The target is a bacterial copper chaperone, or one domain of it; proteins of this class bind copper and hand it on to partner proteins. The binder is a nanobody, a single antibody domain whose loops CDR1, CDR2 and CDR3 usually do most of the recognition. Residues are numbered sequentially along each chain, not by an antibody scheme.

Target sequence: MEQIKMRINGMHCGKCVSSVETVLKAMPGVEVEKVEQGEAVIRRDPQAAPDEVIRDALAARGFDLVRSGG

Starting design: QVQLVESGGGLVQAGDSLTLSCAASGRTISGDAVGWFRQHPGKEREFVASIDPDDGDTYYADSVKGRFTISRDDVKNMVYLQMNSLKPEDTAVYYCAAFVLVSDDGPPPLKLYWGQGTQVTVSS

Structure prediction before any mutation:
């Protein structure tokens, strides 16, 4: 697993933060380390949870993944 | 397991309207995040519109705001995309998607289900 840091638009309240956390925790191969307003830090298996899968899952809930990386 | 089948695509002129439909079977999708994505030739699939299952809020890509409307009919297990004021830039294959978060019998993995896609072509 590798750690990645993500910038996420649309996270403006605590409810929005918990919504992002819920989506990420439901993803196979993802371990959530931290979710804050505008940012998430996770550990993920790149084969189970590639960037495009994470992006699409967040977009479906109205969250725009701006950048991810180590 | 869910199966998604899109319909309603076709060839239209700039300024026309189309309604895309997505029929879901094998699972009631009322509790799922559902949406539409599209893929322009030679490009990655991009987000178009979605409905949040918890509060029913809708989200749109900036390029389609004010022109496209997503809706669903939970009784018919259908998702719709109303596309108005179509532009040549809207030409793409449109995909229906369901994001299934919960299983009653086991761990709640997120599963992404995609339809086969329906072609929308907008000529100038």
């Amino acid at each position: 697993m590798e750690q990645i840091k993500m910038r996420i638009n649309g996270m403006h309240c605590g409810k929005c933060v918990s919504s992002v956390e819920t989506v990420l925790k439901a993803m196979p191969g993802v371990e959530v380390e931290k979710v804050e307003q505008g940012e998430a830090v996770i550990r993920r298996d790149p084969q189970a949870a590639p960037d495009e899968v994470i992006r699409d899952a967040l977009a479906a809930r109205g969250f725009d993944l701006v950048r991810s990386g180590g | 397991q869910v199966q998604l089948v899109e319909s309603g695509g076709g060839l239209v002129q700039a300024g026309d309207s189309l309604t895309l439909s997505c029929a879901a079977s094998g699972r009631t999708i009322s509790g799922d995040a559902v949406g539409w994505f599209r893929q322009h030739p030679g490009k990655e699939r991009e987000f178009v519109a979605s409905i949040d299952p918890d509060d029913g809020d809708t989200y749109y890509a900036d390029s389609v705001k004010g022109r496209f409307t997503i809706s669903r009919d939970d009784v018919k297990n259908m998702v719709y995309l109303q596309m108005n004021s179509l532009k040549p830039e809207d030409t793409a294959v449109y995909y229906c998607a369901a994001f299934v978060l919960v299983s009653d019998d086991g761990p709640p993995p997120l599963k992404l289900y995609w339809g086969q896609g329906t072609q929308v072509t907008v000529s100038s």

Every structure described here, and the direction of every change in binding, was computed and never tested by measurement.

The starting design sat on two stretches of the target: the helix from R55 to R61 with the loop residue G62 just after it, and the end of another helix at A26, running into loop residues M27 and P28. Framework, the scaffold between the loops, took part as well. Binder F37 rested against target D56, binder F47 against A59, and binder E44 formed a salt bridge with R55. From CDR1, A33 met R61. In CDR2, the S50 side chain hydrogen-bonded to the backbone of A60 and lay against that residue, P53 and Y59 leaned on R61, with Y59 also reaching G62, and D54 paired its negative charge with R61. In CDR3, F99 nestled among D56, A57 and A60, P109 met P28, and L110 covered A26 and M27 while sharing a backbone-to-backbone hydrogen bond with A26.

Each trial below altered the incumbent, the best design so far.

## Trial 1: P108L

The change P108L replaced a proline in the binder's CDR3 with leucine. Once it was introduced, the predicted interaction between binder and target weakened plainly, and the starting design remained the incumbent. P108 had made only marginal contact with target A26. With leucine there, the model could not place the binder reliably, so no new contacts can be read. Leucine is greasy and more flexible than proline, but so slight an original contact does not explain the loss.

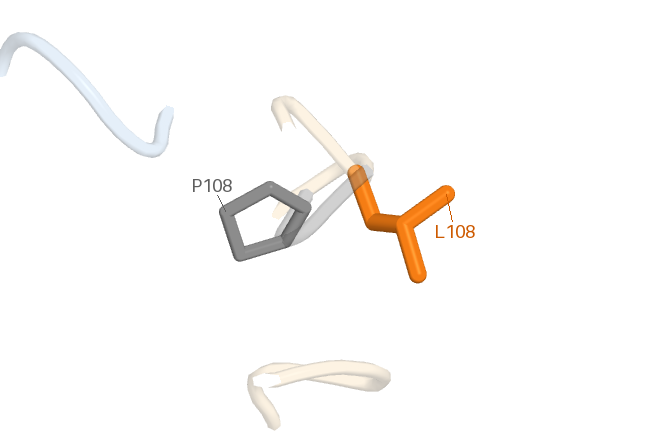
Close-up of P108L, with the old side chain in gray and the new one in orange; target residues would be blue, but none is close enough to be drawn. Only one of the repeated predictions is pictured each time, with dashes for its possible hydrogen bonds; the text goes by what most predictions agree on, which may be fewer bonds.

## Trial 2: P109V

Next came P109V, one position along in CDR3. Introduce it and what you get is a large predicted improvement in binding; the variant became the incumbent. V109 stayed against target P28, just as P109 had, so one hydrophobic side chain stood in for another. Elsewhere, the side chain of binder S50 gained a hydrogen bond to the backbone of A59. That bond may have helped, though these modest differences do not account for so large a gain.

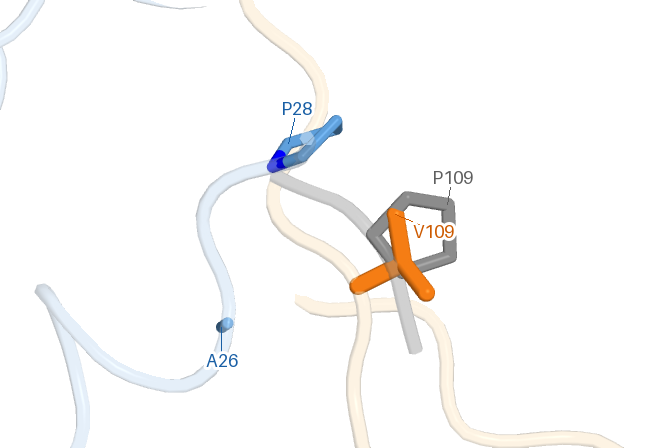
Close-up of P109V, with target residues A26 and P28.

## Trial 3: Y59L

Y59L changed a CDR2 tyrosine to leucine. This binder was predicted to bind far more weakly than the incumbent, which stayed in place. Y59 had lain against target R61 and G62; for L59 the model gave no dependable placement. Leucine is hydrophobic, but it lacks tyrosine's aromatic ring and its hydroxyl. The likely inference is that this spot, beside a charged arginine, needs more than greasy bulk.

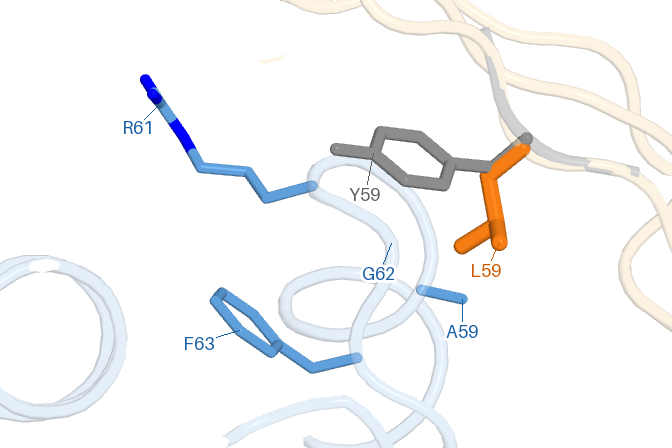
Close-up of Y59L, laid onto the earlier design's pose, with target residues A59, R61, G62 and F63.

## Trial 4: P53Y, Y59W, F99Y

Three changes arrived together: P53Y and Y59W in CDR2, and F99Y in CDR3. The variant's affinity probably sinks far below the incumbent's, so none was carried forward. Before, P53 touched target R61, Y59 covered R61 and G62, and F99 sat against D56, A57 and A60. Afterward, the model was unsure of the whole arrangement. One possible cost is the hydroxyl that F99Y brings to a contact made partly with alanines, but the trial cannot divide the blame among the three.

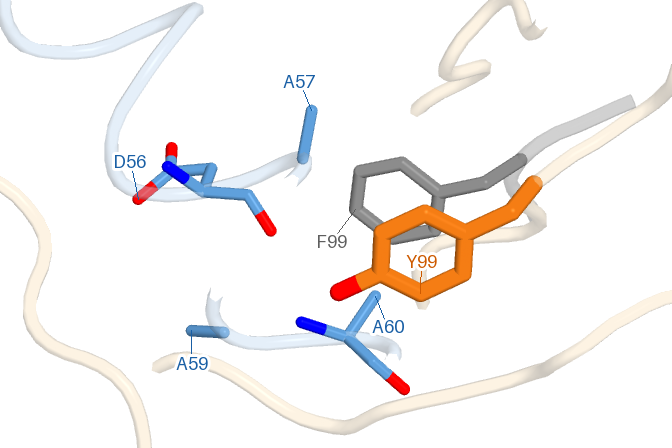
Close-up of F99Y, laid onto the earlier design's pose, with target residues D56, A57, A59 and A60.

## Trial 5: P108T, L110T

P108T and L110T put threonine at two nearby CDR3 positions. The computed effect was strongly unfavorable for binding, and the incumbent held. P108 had only grazed target K25 and A26, whereas L110 rested on A26 and shared a backbone-to-backbone hydrogen bond with it. Neither threonine could be placed with confidence. Threonine is smaller and more polar than leucine, so it probably covers A26 less well, although the two changes were not tested apart here.

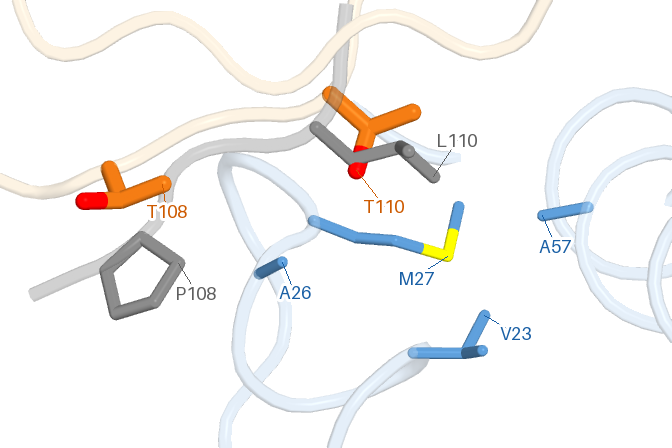
Close-up of L110T and P108T, with target residues V23, A26, M27 and A57.

## Trial 6: Y59Q, L110R

This trial paired Y59Q in CDR2 with L110R in CDR3. Once the pair was introduced, the interaction was predicted to weaken greatly, and the incumbent stayed. Y59 had been holding target R61 and G62, and L110 had been holding A26; the model lost a trustworthy arrangement for both replacements. Glutamine is polar but has no ring, while arginine brings a positive charge to a place filled by a greasy side chain. Either could plausibly do harm, and the pair does not show which did.

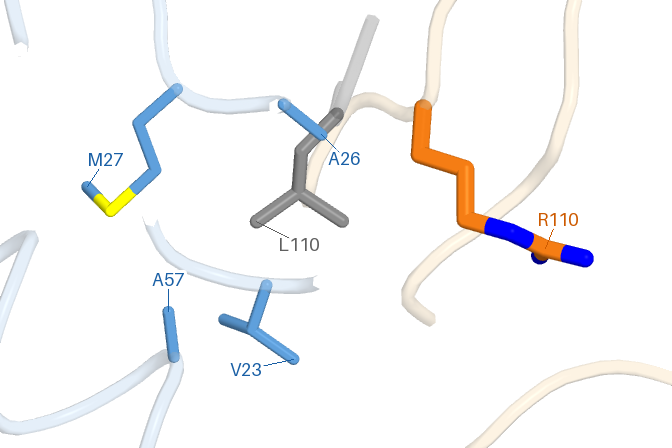
Close-up of L110R, laid onto the earlier design's pose, with target residues V23, A26, M27 and A57.

## Trial 7: A33V

A33V enlarged a small CDR1 side chain. Introduce it and what you get is a plain predicted decline in binding, so alanine was kept. Yet V33 touched both A60 and R61 on the target, where A33 had touched only R61. Binder F47 also gained contact with A60, and binder D52 a salt bridge with R61. In exchange, S50 lost its hydrogen bond to the backbone of A59, P53 its contact with R61, and D54 its salt bridge with R61. With gains and losses so mixed, the contacts do not settle why the variant fell behind.

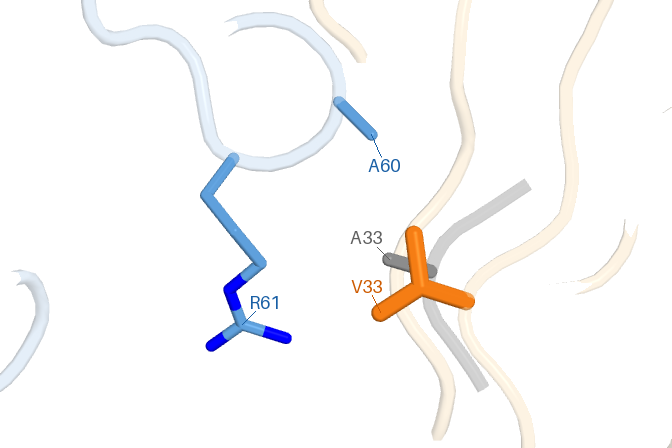
Close-up of A33V, with target residues A60 and R61.

## Trial 8: P108L

P108L was tried again, this time on a binder carrying V109. It was predicted to bind about as strongly as the incumbent, which was retained. P108 had skimmed target K25 and A26; L108 did the same and also reached T22. Binder W114 gained a contact with D56. These additions brought no clear predicted benefit. The same change had looked harmful beside P109, which suggests that its effect depends on the neighboring residue.

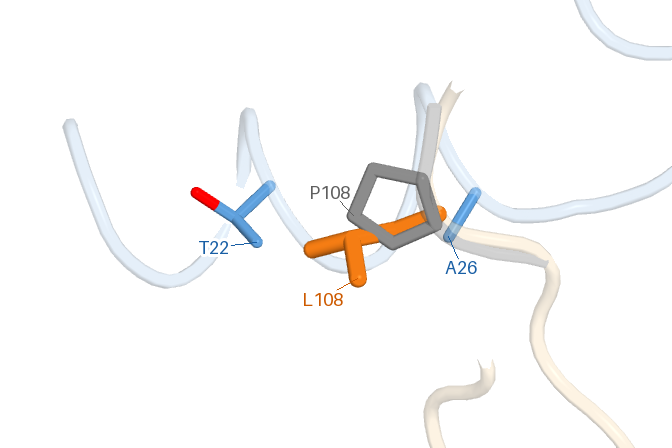
Close-up of P108L, with target residues T22 and A26.

## Trial 9: P108L, L112I

Here P108L was joined by L112I, also in CDR3. The variant's affinity probably rises above the incumbent's by a plain margin, and both changes were carried forward. L108 again lightly touched target T22, K25 and A26, while I112 kept the faint contact with V53 that L112 had made. Because P108L alone had been neutral on this same incumbent, the gain seems to need I112, whether by itself or in partnership with L108. Leucine and isoleucine are equally greasy and differ only in shape, and the contacts do not show why that mattered.

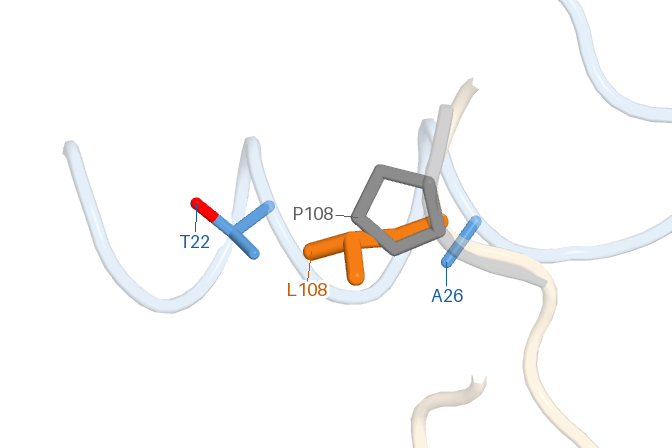
Close-up of P108L, with target residues T22 and A26.

## Trial 10: L108P, L110F

L108P restored the original proline, and L110F placed an aromatic ring two positions on. The predicted effect was strongly unfavorable for binding, and the incumbent was unchanged. L108 had made light contact with target T22, K25 and A26; L110 had kept its backbone bond to A26 and its side chain against the same residue. The model offered no reliable view of either replacement. Phenylalanine is hydrophobic but bulkier than leucine, so it may fit poorly, though the proline's share cannot be separated out.

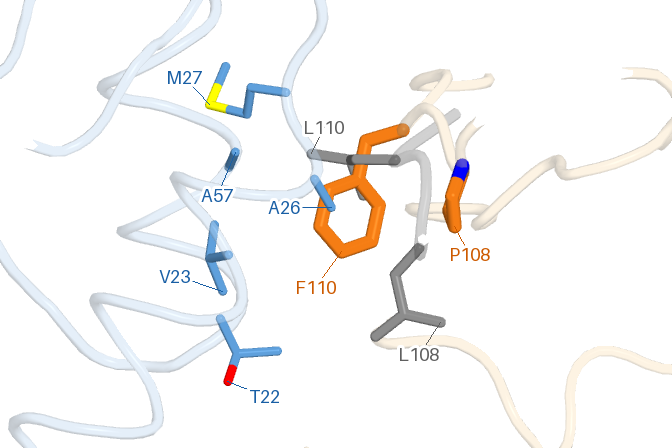
Close-up of L110F and L108P, with target residues T22, V23, A26, M27 and A57.

## Trial 11: A33G, Y59R, L110I

One position in each binding loop changed: A33G in CDR1, Y59R in CDR2 and L110I in CDR3. Once they were introduced, the predicted interaction weakened greatly, and none was kept. A33 had met target A60 and R61, Y59 had met R61 and G62, and L110 had met A26. No confident arrangement survived to compare. Y59R would set a positive charge near the positive charge of R61, a likely source of repulsion, but the other two changes may have contributed.

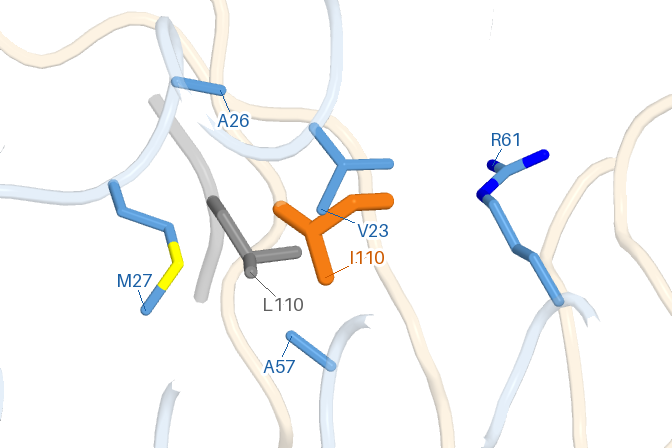
Close-up of L110I, laid onto the earlier design's pose, with target residues V23, A26, M27, A57 and R61.

## Trial 12: S103E

S103E added a negative charge in CDR3. Introduce it and what you get is no appreciable predicted shift in binding, and the incumbent remained. Neither S103 nor E103 kept any lasting contact with the target. A charge with no target partner would be expected to matter little, which fits the result.

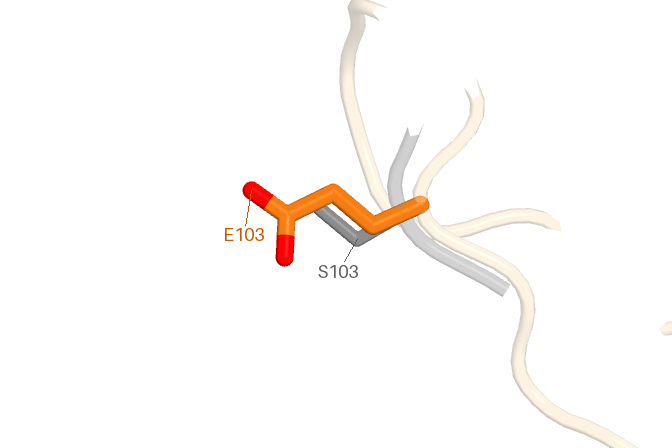
Close-up of S103E; no target residue is close enough to be drawn.

## Trial 13: A33V, P107R, K111S

A33V returned, now with P107R and K111S from CDR3. This binder was predicted to bind more strongly than the incumbent, by a plain margin, and all three changes were carried forward. V33 touched target A60 and R61, as A33 already had in this incumbent. R107 lightly met K25, where P107 had no steady contact, and position 111 had none before or after. S50 lost its bond to the backbone of A59, P53 its contact with R61, and D54 its salt bridge with R61. A33V had looked unfavorable alone on an earlier design, so its companions or the altered background must matter, but which one is unresolved. The contacts do not explain the gain.

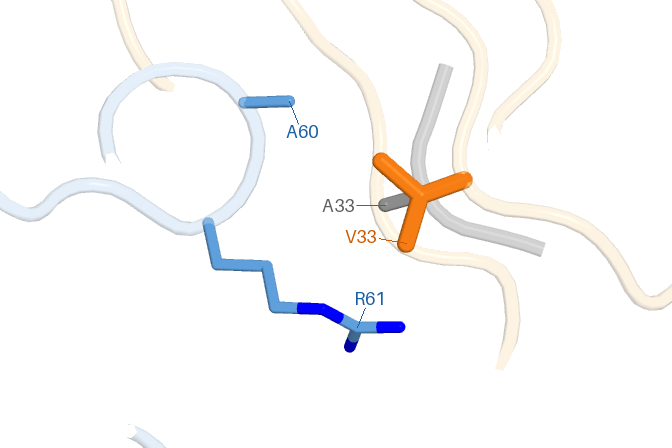
Close-up of A33V, with target residues A60 and R61.

## Trial 14: L110R

L110R was now tried alone. The variant's affinity probably sinks far below the incumbent's, so leucine stayed. L110 had rested against target A26 and shared a backbone-to-backbone hydrogen bond with it; with R110, the model had no settled placement. This trial isolates the change: arginine at 110 is predicted to be very harmful by itself. The likely reason is that a long, charged side chain replaces a greasy one beside an alanine.

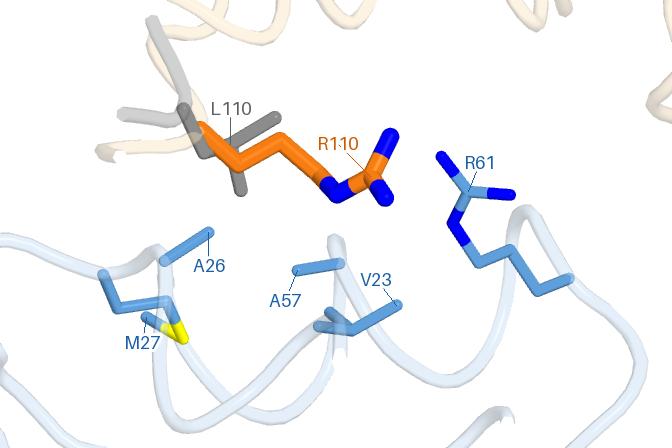
Close-up of L110R, laid onto the earlier design's pose, with target residues V23, A26, M27, A57 and R61.

## Trial 15: L101Q

L101Q swapped a greasy CDR3 side chain for a polar one of similar length. The predicted effect was strongly unfavorable for binding, and the incumbent held. L101 had lightly touched target A26 and R61; Q101 kept only the touch on A26. Binder D52 gained a salt bridge with R61, which evidently did not compensate. Glutamine's polarity may be poorly suited here, but the small change in contacts does not explain so large a drop.

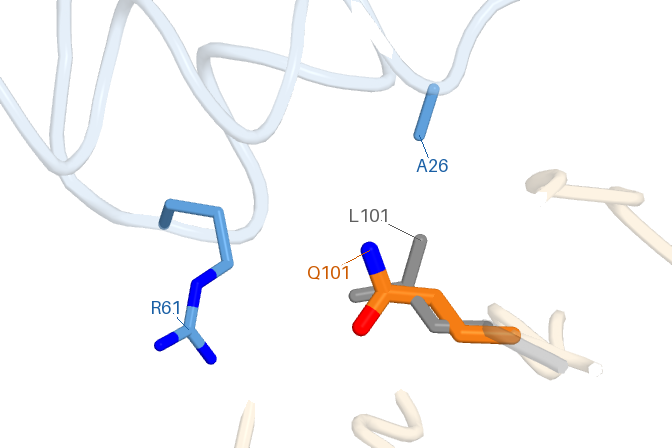
Close-up of L101Q, with target residues A26 and R61.

## Trial 16: S50G, L101I, L110K

This trial combined S50G in CDR2 with L101I and L110K in CDR3. Once they were introduced, the interaction was predicted to weaken greatly, and all three were dropped. S50 had used its side chain to hydrogen-bond to the backbone of target A60, L101 had grazed A26 and R61, and L110 had covered A26. The model could not position the variant dependably. Glycine has no side chain with which to make S50's bond, and lysine carries a charge as arginine does, so both are suspects, but the trial does not separate them.

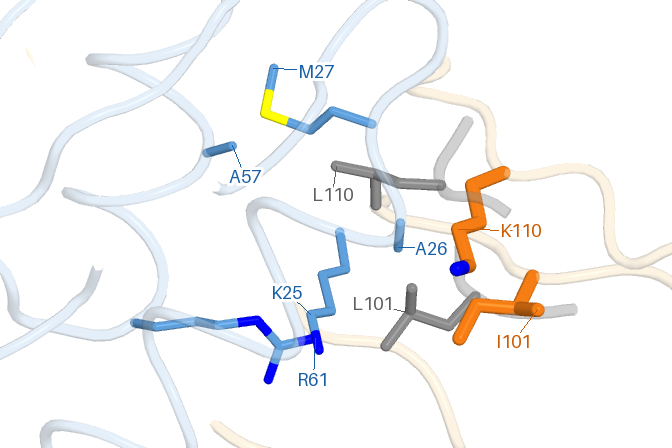
Close-up of L110K and L101I, laid onto the earlier design's pose, with target residues K25, A26, M27, A57 and R61.

## Trial 17: V100I, D104E, D105L

Three CDR3 changes came together: V100I, D104E and D105L. This binder was predicted to bind about as strongly as the incumbent, which was kept. None of the three positions had a steady target contact before or after. That probably explains the flat result, even though D105L removed a negative charge.

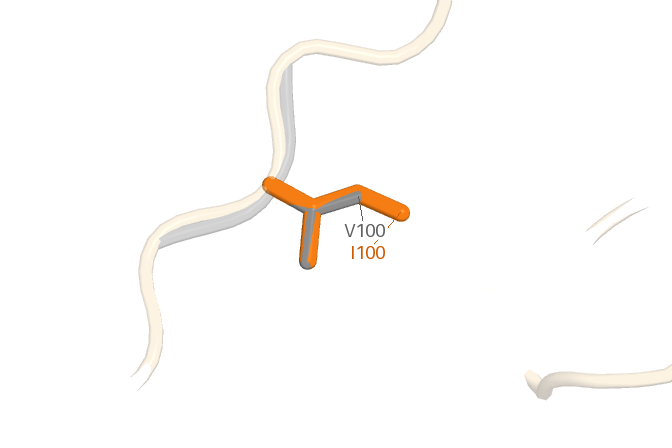
Close-up of V100I; no target residue is close enough to be drawn.

## The final design

The best design overall was the one from trial 13. It carries A33V, P107R, P108L, P109V, K111S and L112I, and it is predicted to bind far better than the starting design.

Final design: QVQLVESGGGLVQAGDSLTLSCAASGRTISGDVVGWFRQHPGKEREFVASIDPDDGDTYYADSVKGRFTISRDDVKNMVYLQMNSLKPEDTAVYYCAAFVLVSDDGRLVLSIYWGQGTQVTVSS

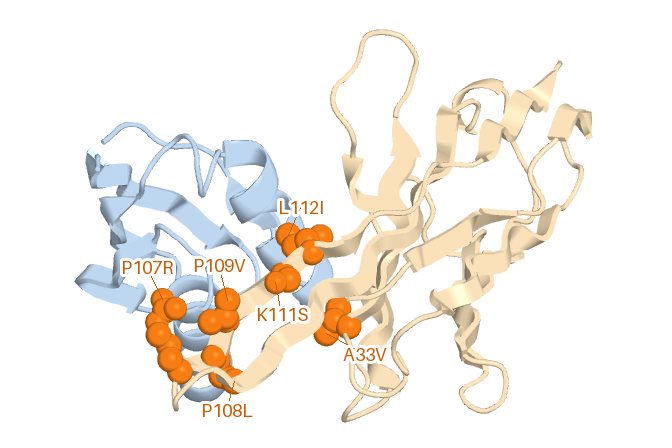
The whole final complex, with the target in pale blue, the binder in pale orange, and the side chains that differ from the start as orange spheres.

## What this target wants from a binder

The predictions favor a binder that covers the small alanines of the two helices with greasy side chains and answers the charged residues between them.

Position 110 is the clearest case. Leucine lies against target A26, and arginine there was very harmful on its own. Threonine, phenylalanine, isoleucine and lysine appeared only in combinations that fared just as badly, so they are suspect, not condemned. Position 59 favors tyrosine against R61 and G62: leucine alone was very harmful, while tryptophan, glutamine and arginine failed in company. Position 101 favors leucine over glutamine, and isoleucine there was never isolated.

F99, against D56, A57 and A60, and S50, bonded to the backbone of A60, are best kept, though the evidence comes only from combined changes. In the framework, F37 and F47 supply hydrophobic contact, E44 pairs with R55, and R45 pairs with D56 while its backbone hydrogen-bonds to R55. None of these four was varied, so their importance is inferred from contacts alone.

Valine at 109 brought a large predicted gain. The benefits of leucine at 108 and valine at 33 appear to depend on their surroundings, so such changes deserve a second trial when the background shifts. Positions 100, 103, 104 and 105, away from the target, tolerated the changes tried.

Above all, the predictions advise against placing a charge at 110, giving up the tyrosine at 59, or altering several contact residues at once.